The target was a cyclic nucleotide-binding domain-containing protein from Acholeplasma.

Target sequence: MNYELFEFSQEGYKSLMTYQNWRVAILNYIDDCSLDGLIYFEAHHETDEVFVLLDGSATLLFLDVNDEKSLSIEAVHLEKNKIYNVKKDVYHTQVLSIDAKLLIIEEDNTGDLNSTKYYIDSKLRTKIKEIL

Starting nanobody, numbered sequentially along the chain: QVQLVESGGGLVQAGDSLRLSCAASGRTFSSYLMGWFRQAPGKERERVASINPDGSFTDYADSVKGRFTISRDNAKRTLYLQMNTLKPEDTAVYYCAASEDFRRRYWGQGTQVTVSS

The predicted pose of the binder on its target:
């Protein structure tokens, strides 16, 4: 067998293949990726995370958290077919259009044991809505 | 997979209280992020409240803040919404939802809440 073919058209995130230490996944729209449905930013402590927009539109949101309780949010509107490498330890989340499809690459061991969540309360959600 | 069944809806008068319940089947209820959503006729479905797996974080839509309380009992695999000081604008079908960390979202079939003036 010379190659494998993977596709995924249902909602949400699915890991489609693993090679050595890294995995390739697709993230399609799910309510958790809507502006009203966002719940947390997440930082991964043992991997960078590659994002490529394949279809639709997507915005990466980055949260800067520090000891002074100062929170700043940066938004990056993804261009289709460009590679965005989110660095290890960076709090991020994404807002997707209904027809969005993202390719994601990261270490296969990435999960709750090596990631930290920052939950979005109503004040932070208002802040996000103001910059989008 | 998980199945969600809402109960506790009904017809009430403005100012009344009502408590919704959502019974979940499945082994992993305690790991899900849970929420209540509602949809009034002719309107888009909107988030009402959210609660994280261990209950340490909750969040509410501005329209219900101070009146509604979300809670969960992981031992009974049940999600609750206590709705106080109900208003006619709270009239909607209320849906229980569970999220499997961006992988899948599960929805109940909904329970009708009608608030008359």
């Amino acid at each position: 067998m010379n190659y494998e073919l993977f596709e995924f058209s249902q909602e949400g995130y699915k890991s489609l293949m693993t090679y050595q230490n890294w995995r390739v996944a697709i993230l399609n729209y799910i309510d958790d990726c809507s502006l009203d449905g966002l719940i947390y930013f997440e930082a991964h402590h043992e991997t960078d995370e590659v994002f490529v927009l394949l279809d639709g539109s997507a915005t990466l949101l980055f949260l800067d958290v520090n000891d002074e309780k100062s929170l700043s949010i940066e938004a990056v509107h993804l261009e289709k077919n460009k590679i965005y490498n989110v660095k290890k330890d960076v709090y991020h989340t994404q807002v997707l259009s209904i027809d969005a499809k993202l390719l994601i690459i990261e270490e296969d061991n990435t999960g709750d044991l090596n990631s930290t969540k920052y939950y979005i309360d109503s004040k932070l959600r208002t802040k996000i809505k103001e910059i989008l | 997979q998980v199945q969600l069944v809402e109960s506790g809806g009904g017809l009430v008068q403005a100012g009344d209280s009502l408590r919704l319940s959502c019974a979940a089947s499945g082994r992993t209820f305690s790991s899900y992020l849970m929420g209540w959503f509602r949809q009034a006729p002719g309107k888009e479905r909107e988030r009402v409240a959210s609660i994280n797996p261990d209950g340490s974080f909750t969040d509410y839509a501005d329209s219900v803040k101070g009146r509604f309380t979300i809670s969960r009992d992981n031992a009974k695999r049940t999600l609750y919404l206590q709705m106080n000081t109900l208003k006619p604008e709270d009239t909607a079908v209320y849906y229980c939802a569970a999220s499997e960390d961006f992988r899948r979202r599960y929805w109940g079939q909904g329970t009708q809440v009608t608030v008359s003036s």

All structures here were modelled, so every effect on binding is a prediction rather than a measurement.

The first mutant carried N52V in the binder's CDR2, where asparagine lay against the target's Y119. Predicted binding was essentially unchanged. Valine met the same ring, suggesting that the amide was dispensable. The starting sequence remained the working design.

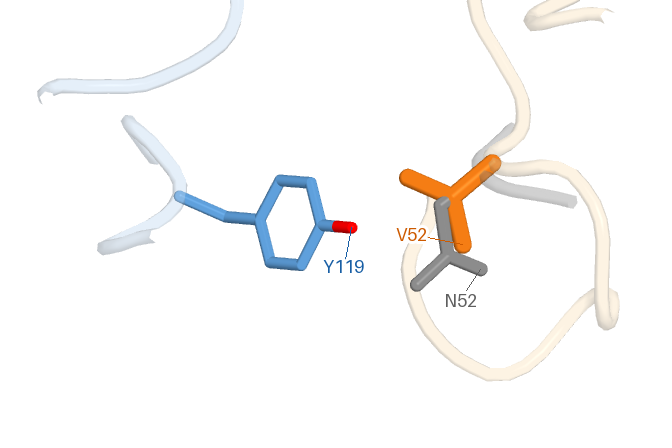
N52V beside target Y119, with the old side chain in gray, the new one in orange and target residues in blue. Throughout, dashed lines are the polar contacts of just the one model drawn; the description keeps to bonds found in a majority of the models.

R105Y replaced a CDR3 arginine that formed salt bridges with target D31 and D32, touched I30 and hydrogen-bonded through its backbone to E11. The mutant was far less likely to bind, by the model, and was dropped. It could not be placed reliably on the target, perhaps because neutral tyrosine cannot balance the paired aspartates.

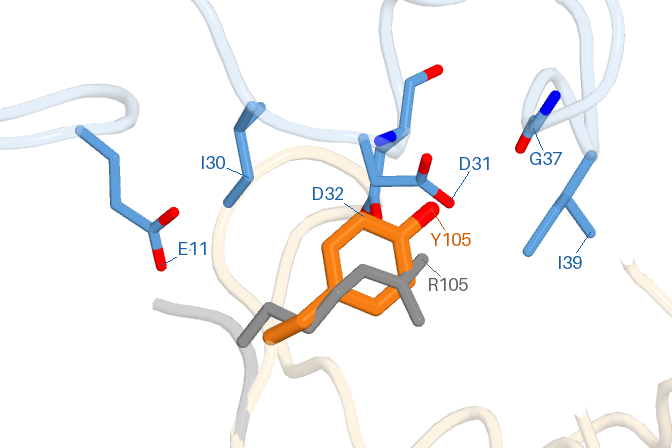
R105Y overlaid on the earlier pose, near target E11, I30, D31 and D32.

In CDR1, L33W enlarged a side chain resting on target I39. Predicted binding was stronger, and this became the working design. Tryptophan kept the I39 contact, while binder F102 gained a backbone hydrogen bond to target D32, so the benefit may have been partly indirect.

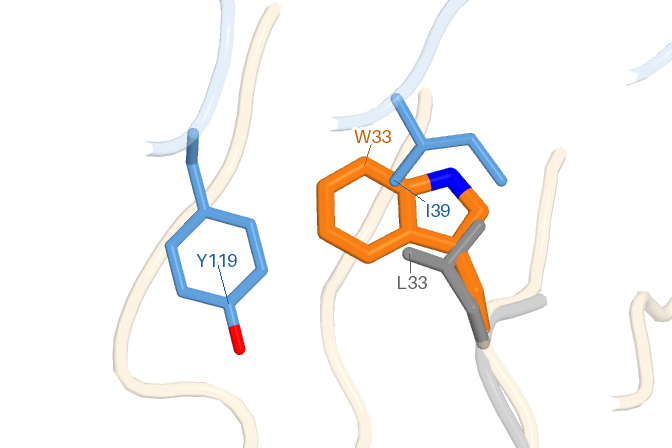
L33W with target I39 and Y119.

N52Y put an aromatic ring in place of the asparagine next to target Y119. This mutant was expected to be a weaker binder and was set aside. The tyrosine touched Y119, but binder F57 no longer did. Unlike the compact valine, it may have crowded its neighbour.

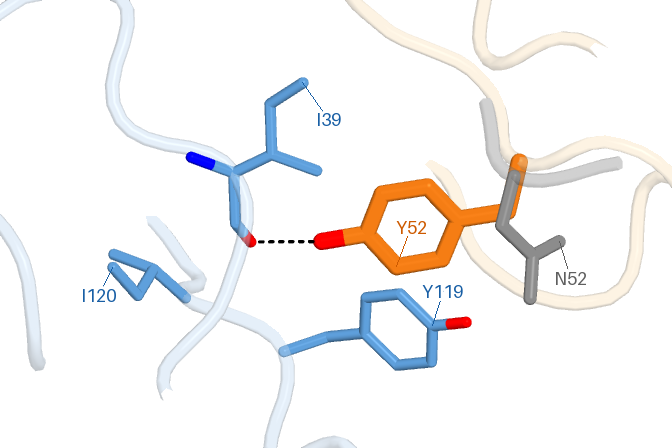
N52Y with target I39, Y119 and I120.

R105K exchanged the arginine bridging target D31 and D32 for another cation. The model made this mutant more likely to bind, and the substitution was kept. Lysine reproduced the arginine's contacts, and elsewhere binder D59 gained a salt bridge to target R125. Retaining the charge probably mattered, although the local contacts did not explain lysine's advantage.

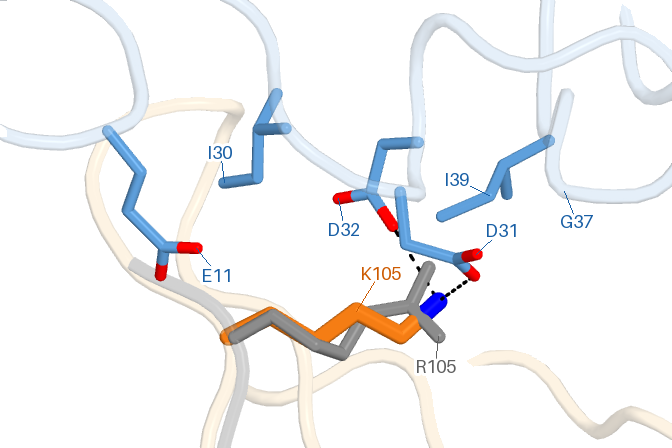
R105K near target E11, I30, D31 and D32.

F102E and K105L were made together. Binder F102 had nestled against target D32, C33 and Y40 and paired its backbone with that of Y13, while K105 held the aspartates. Predicted binding was far weaker, and neither substitution was retained. No dependable arrangement of the complex emerged. Adding an acid and removing a base beside an acidic patch plausibly caused repulsion, but the two effects could not be separated.

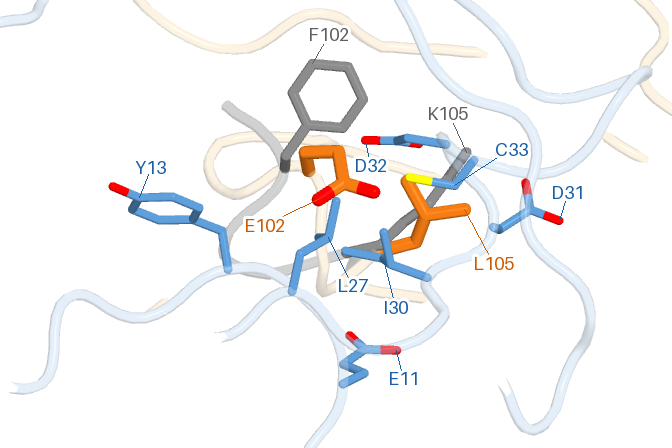
F102E and K105L overlaid on the earlier pose, near target Y13, D31, D32 and C33.

D101M removed a CDR3 carboxylate that hydrogen-bonded to target Y40 but sat near the like charge of D112. The result was expected to be a much weaker binder, so aspartate stayed. Methionine lay against target D32, I39 and Y40 without the hydrogen bond, and binder F57 and D59 lost contact with target D121. Nonpolar packing was apparently a poor replacement for the carboxylate.

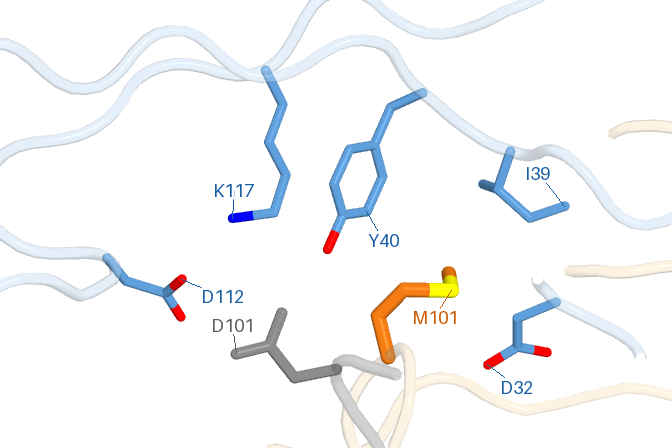
D101M among target D32, I39, Y40, D112 and K117.

R104Y altered a CDR3 arginine that only grazed target E11 and I30. By the model, binding became far less likely, and the mutant was discarded. Its position on the target was uncertain. The arginine's slight contacts did not account for so large an effect; the rigid ring may have disturbed the loop.

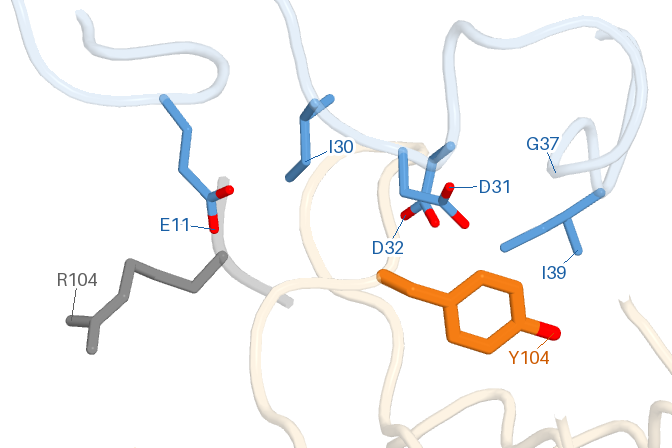
R104Y overlaid on the earlier pose, near target E11, I30, D31 and D32.

R104M replaced the same peripheral arginine with an uncharged, flexible chain. Predicted binding stayed about level, and the working design kept its arginine. Methionine likewise brushed target E11 and I30, suggesting that shape or flexibility mattered more here than charge.

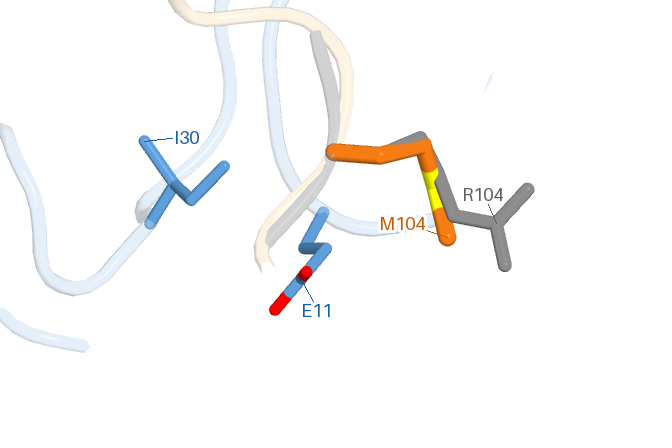
R104M with target E11 and I30.

The next mutant combined W33L with F57V. Binder W33 had touched target I39 and Y119, and F57, in CDR2, had covered target Y119, I120 and D121. The combination was expected to be a stronger binder and became the working design. The restored leucine kept both partners, while valine gave up only I120. Binder P53 now reached target Y119, and framework R47 formed a salt bridge with target D36, though it also approached the positive K129. Smaller side chains may have let the surfaces settle together, but neither substitution could be credited alone.

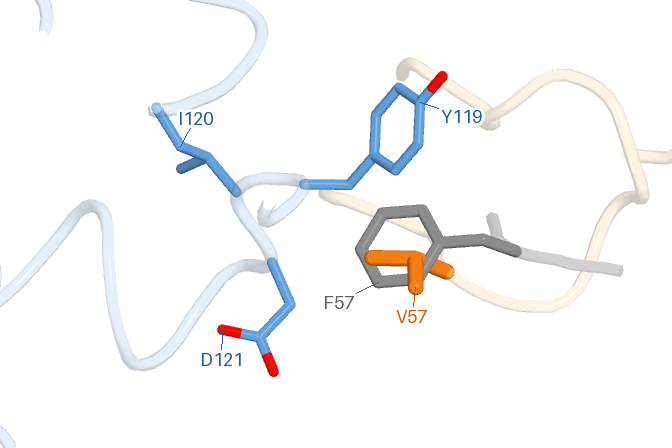
F57V with target Y119, I120 and D121.

D101H replaced the aspartate that hydrogen-bonded to target Y40 and by now also formed a salt bridge with K117. Predicted binding was much weaker, and the substitution was rejected. Histidine still bonded to Y40 and leaned on it, but the K117 bridge disappeared, as did the links from binder R47 to target D36. Together with the methionine result, this suggested a need for the carboxylate itself.

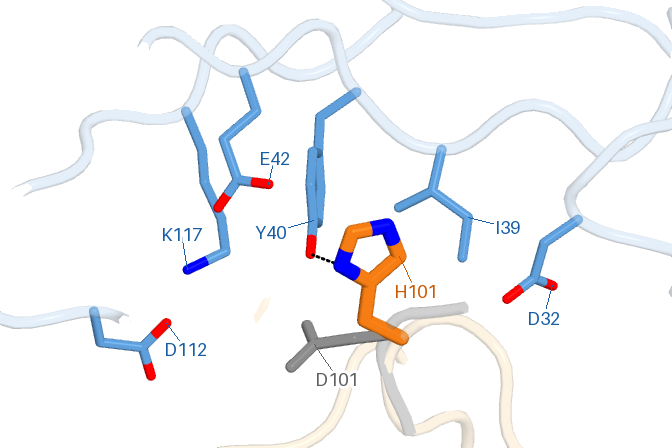
D101H among target D32, Y40, E42, D112 and K117.

R103E was paired with R104M in CDR3. Binder R103 had rested on target Y13, near the positive R23, while R104 skimmed target E11 and I30. This mutant was much less likely to bind, by the model, and was not carried forward. Its contacts could not be assigned with confidence. Because R104M had been tolerated in an earlier design, suspicion fell on the glutamate, which may have lost the Y13 packing and brought negative charge toward an already acidic surface.

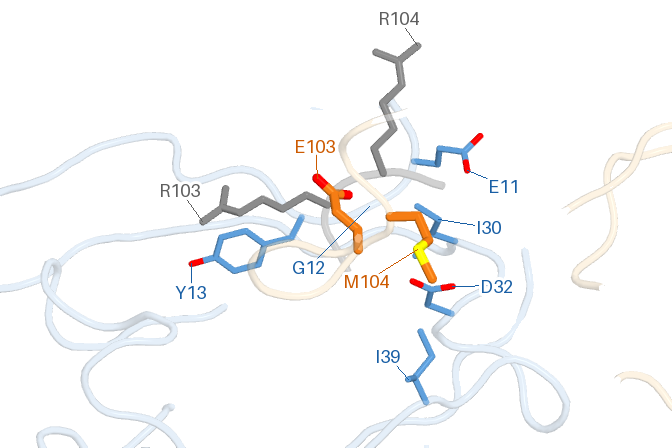
R103E and R104M near target E11, Y13, I30 and D32.

F102N took away the ring seated against target D32, C33, I39 and Y40. A weaker binder was expected, and phenylalanine was retained. Asparagine preserved the backbone hydrogen bond with target Y13 but none of the packing, which implied that the ring made a contribution of its own.

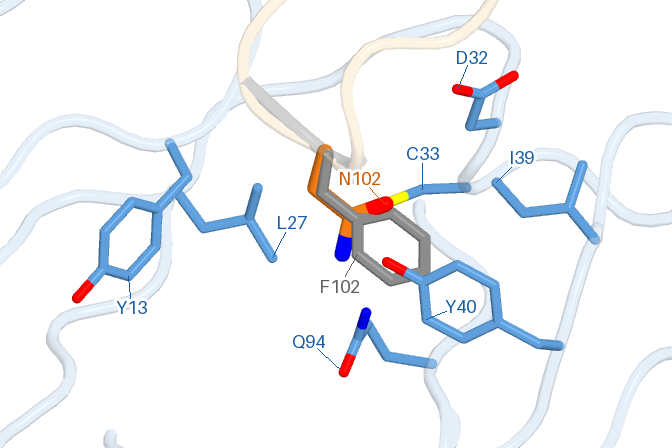
F102N among target Y13, D32, C33, I39 and Y40.

R103G deleted the side chain lying on target Y13 near R23. Predicted binding became far weaker, so the arginine stayed. Glycine made only glancing contact with target I30 and D32, and binder R47 lost its hold on target D36. Lost packing and a looser loop probably outweighed any relief of charge repulsion.

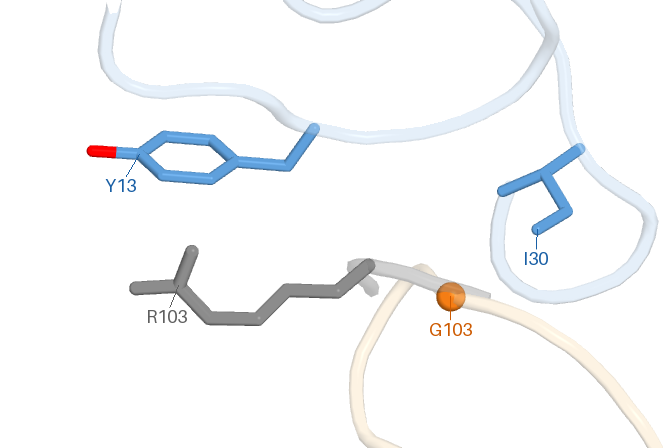
R103G with target Y13 and I30.

L33V shortened the CDR1 side chain touching target I39 and Y119. The mutant was expected to bind about as well as the working design, which was left unchanged. Valine reached both residues, consistent with a site that accepted hydrophobic groups of several sizes.

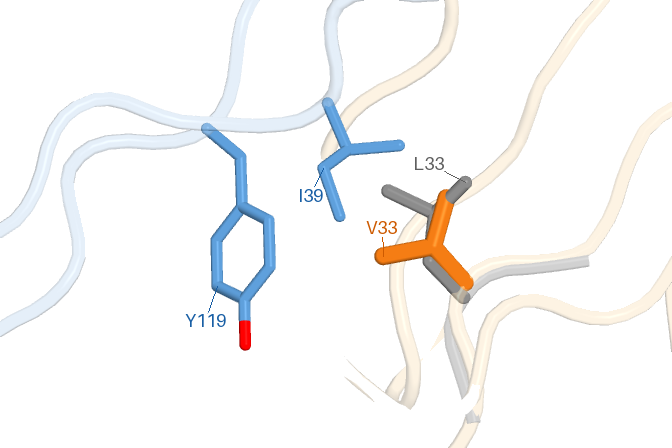
L33V with target I39 and Y119.

P53T replaced the CDR2 proline that sat against target Y119. The model made binding much less likely, and proline was kept. Threonine scarcely reached Y119, and packing was also lost at binder D59, F102 and K105. Proline's rigidity may have held the loop in a shape that supported the wider interface.

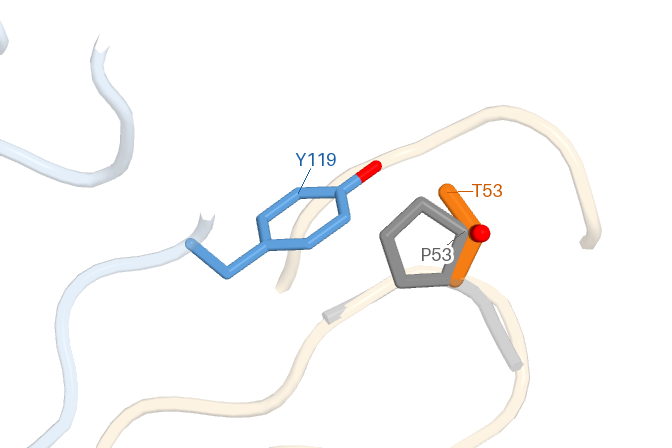
P53T beside target Y119.

The best design overall differed from the start by F57V and R105K, position 33 having returned to leucine. Its predicted binding was far stronger than that of the starting nanobody, and its interface was modelled with confidence.

Final sequence: QVQLVESGGGLVQAGDSLRLSCAASGRTFSSYLMGWFRQAPGKERERVASINPDGSVTDYADSVKGRFTISRDNAKRTLYLQMNTLKPEDTAVYYCAASEDFRRKYWGQGTQVTVSS

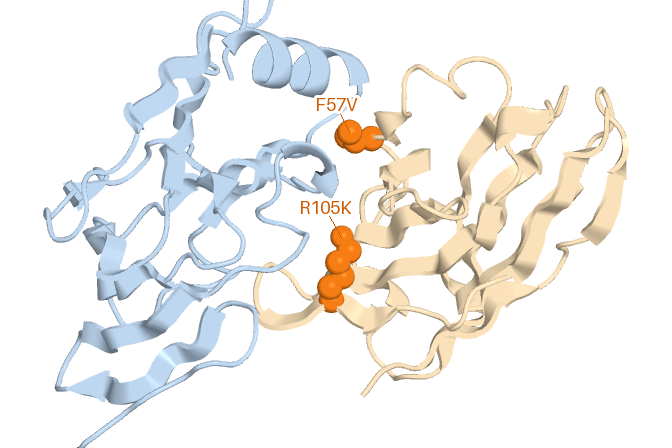
The final complex, with the target in pale blue, the binder in pale orange and the side chains changed by F57V and R105K as orange spheres.

The predictions favored a binder whose CDR3 matched the target in both charge and shape. This meant a cation at 105, preferably lysine, facing target D31 and D32; aspartate at 101 for target Y40 and K117; phenylalanine at 102 against target C33, I39 and Y40; and arginine at 103 on target Y13. Around the target's I39 and Y119, they favored a hydrophobic residue at binder position 33, a compact one at 52, proline at 53 and, in company with L33, valine at 57. Binder R47 and D59 added salt bridges to target D36 and R125, although neither position was varied.

The models disfavored tyrosine at binder positions 52, 104 and 105, threonine at 53 and a small polar residue at 102. They also argued against replacing binder D101 or R103 merely because a like charge lay nearby, since every mutant that did so was predicted to bind far more weakly.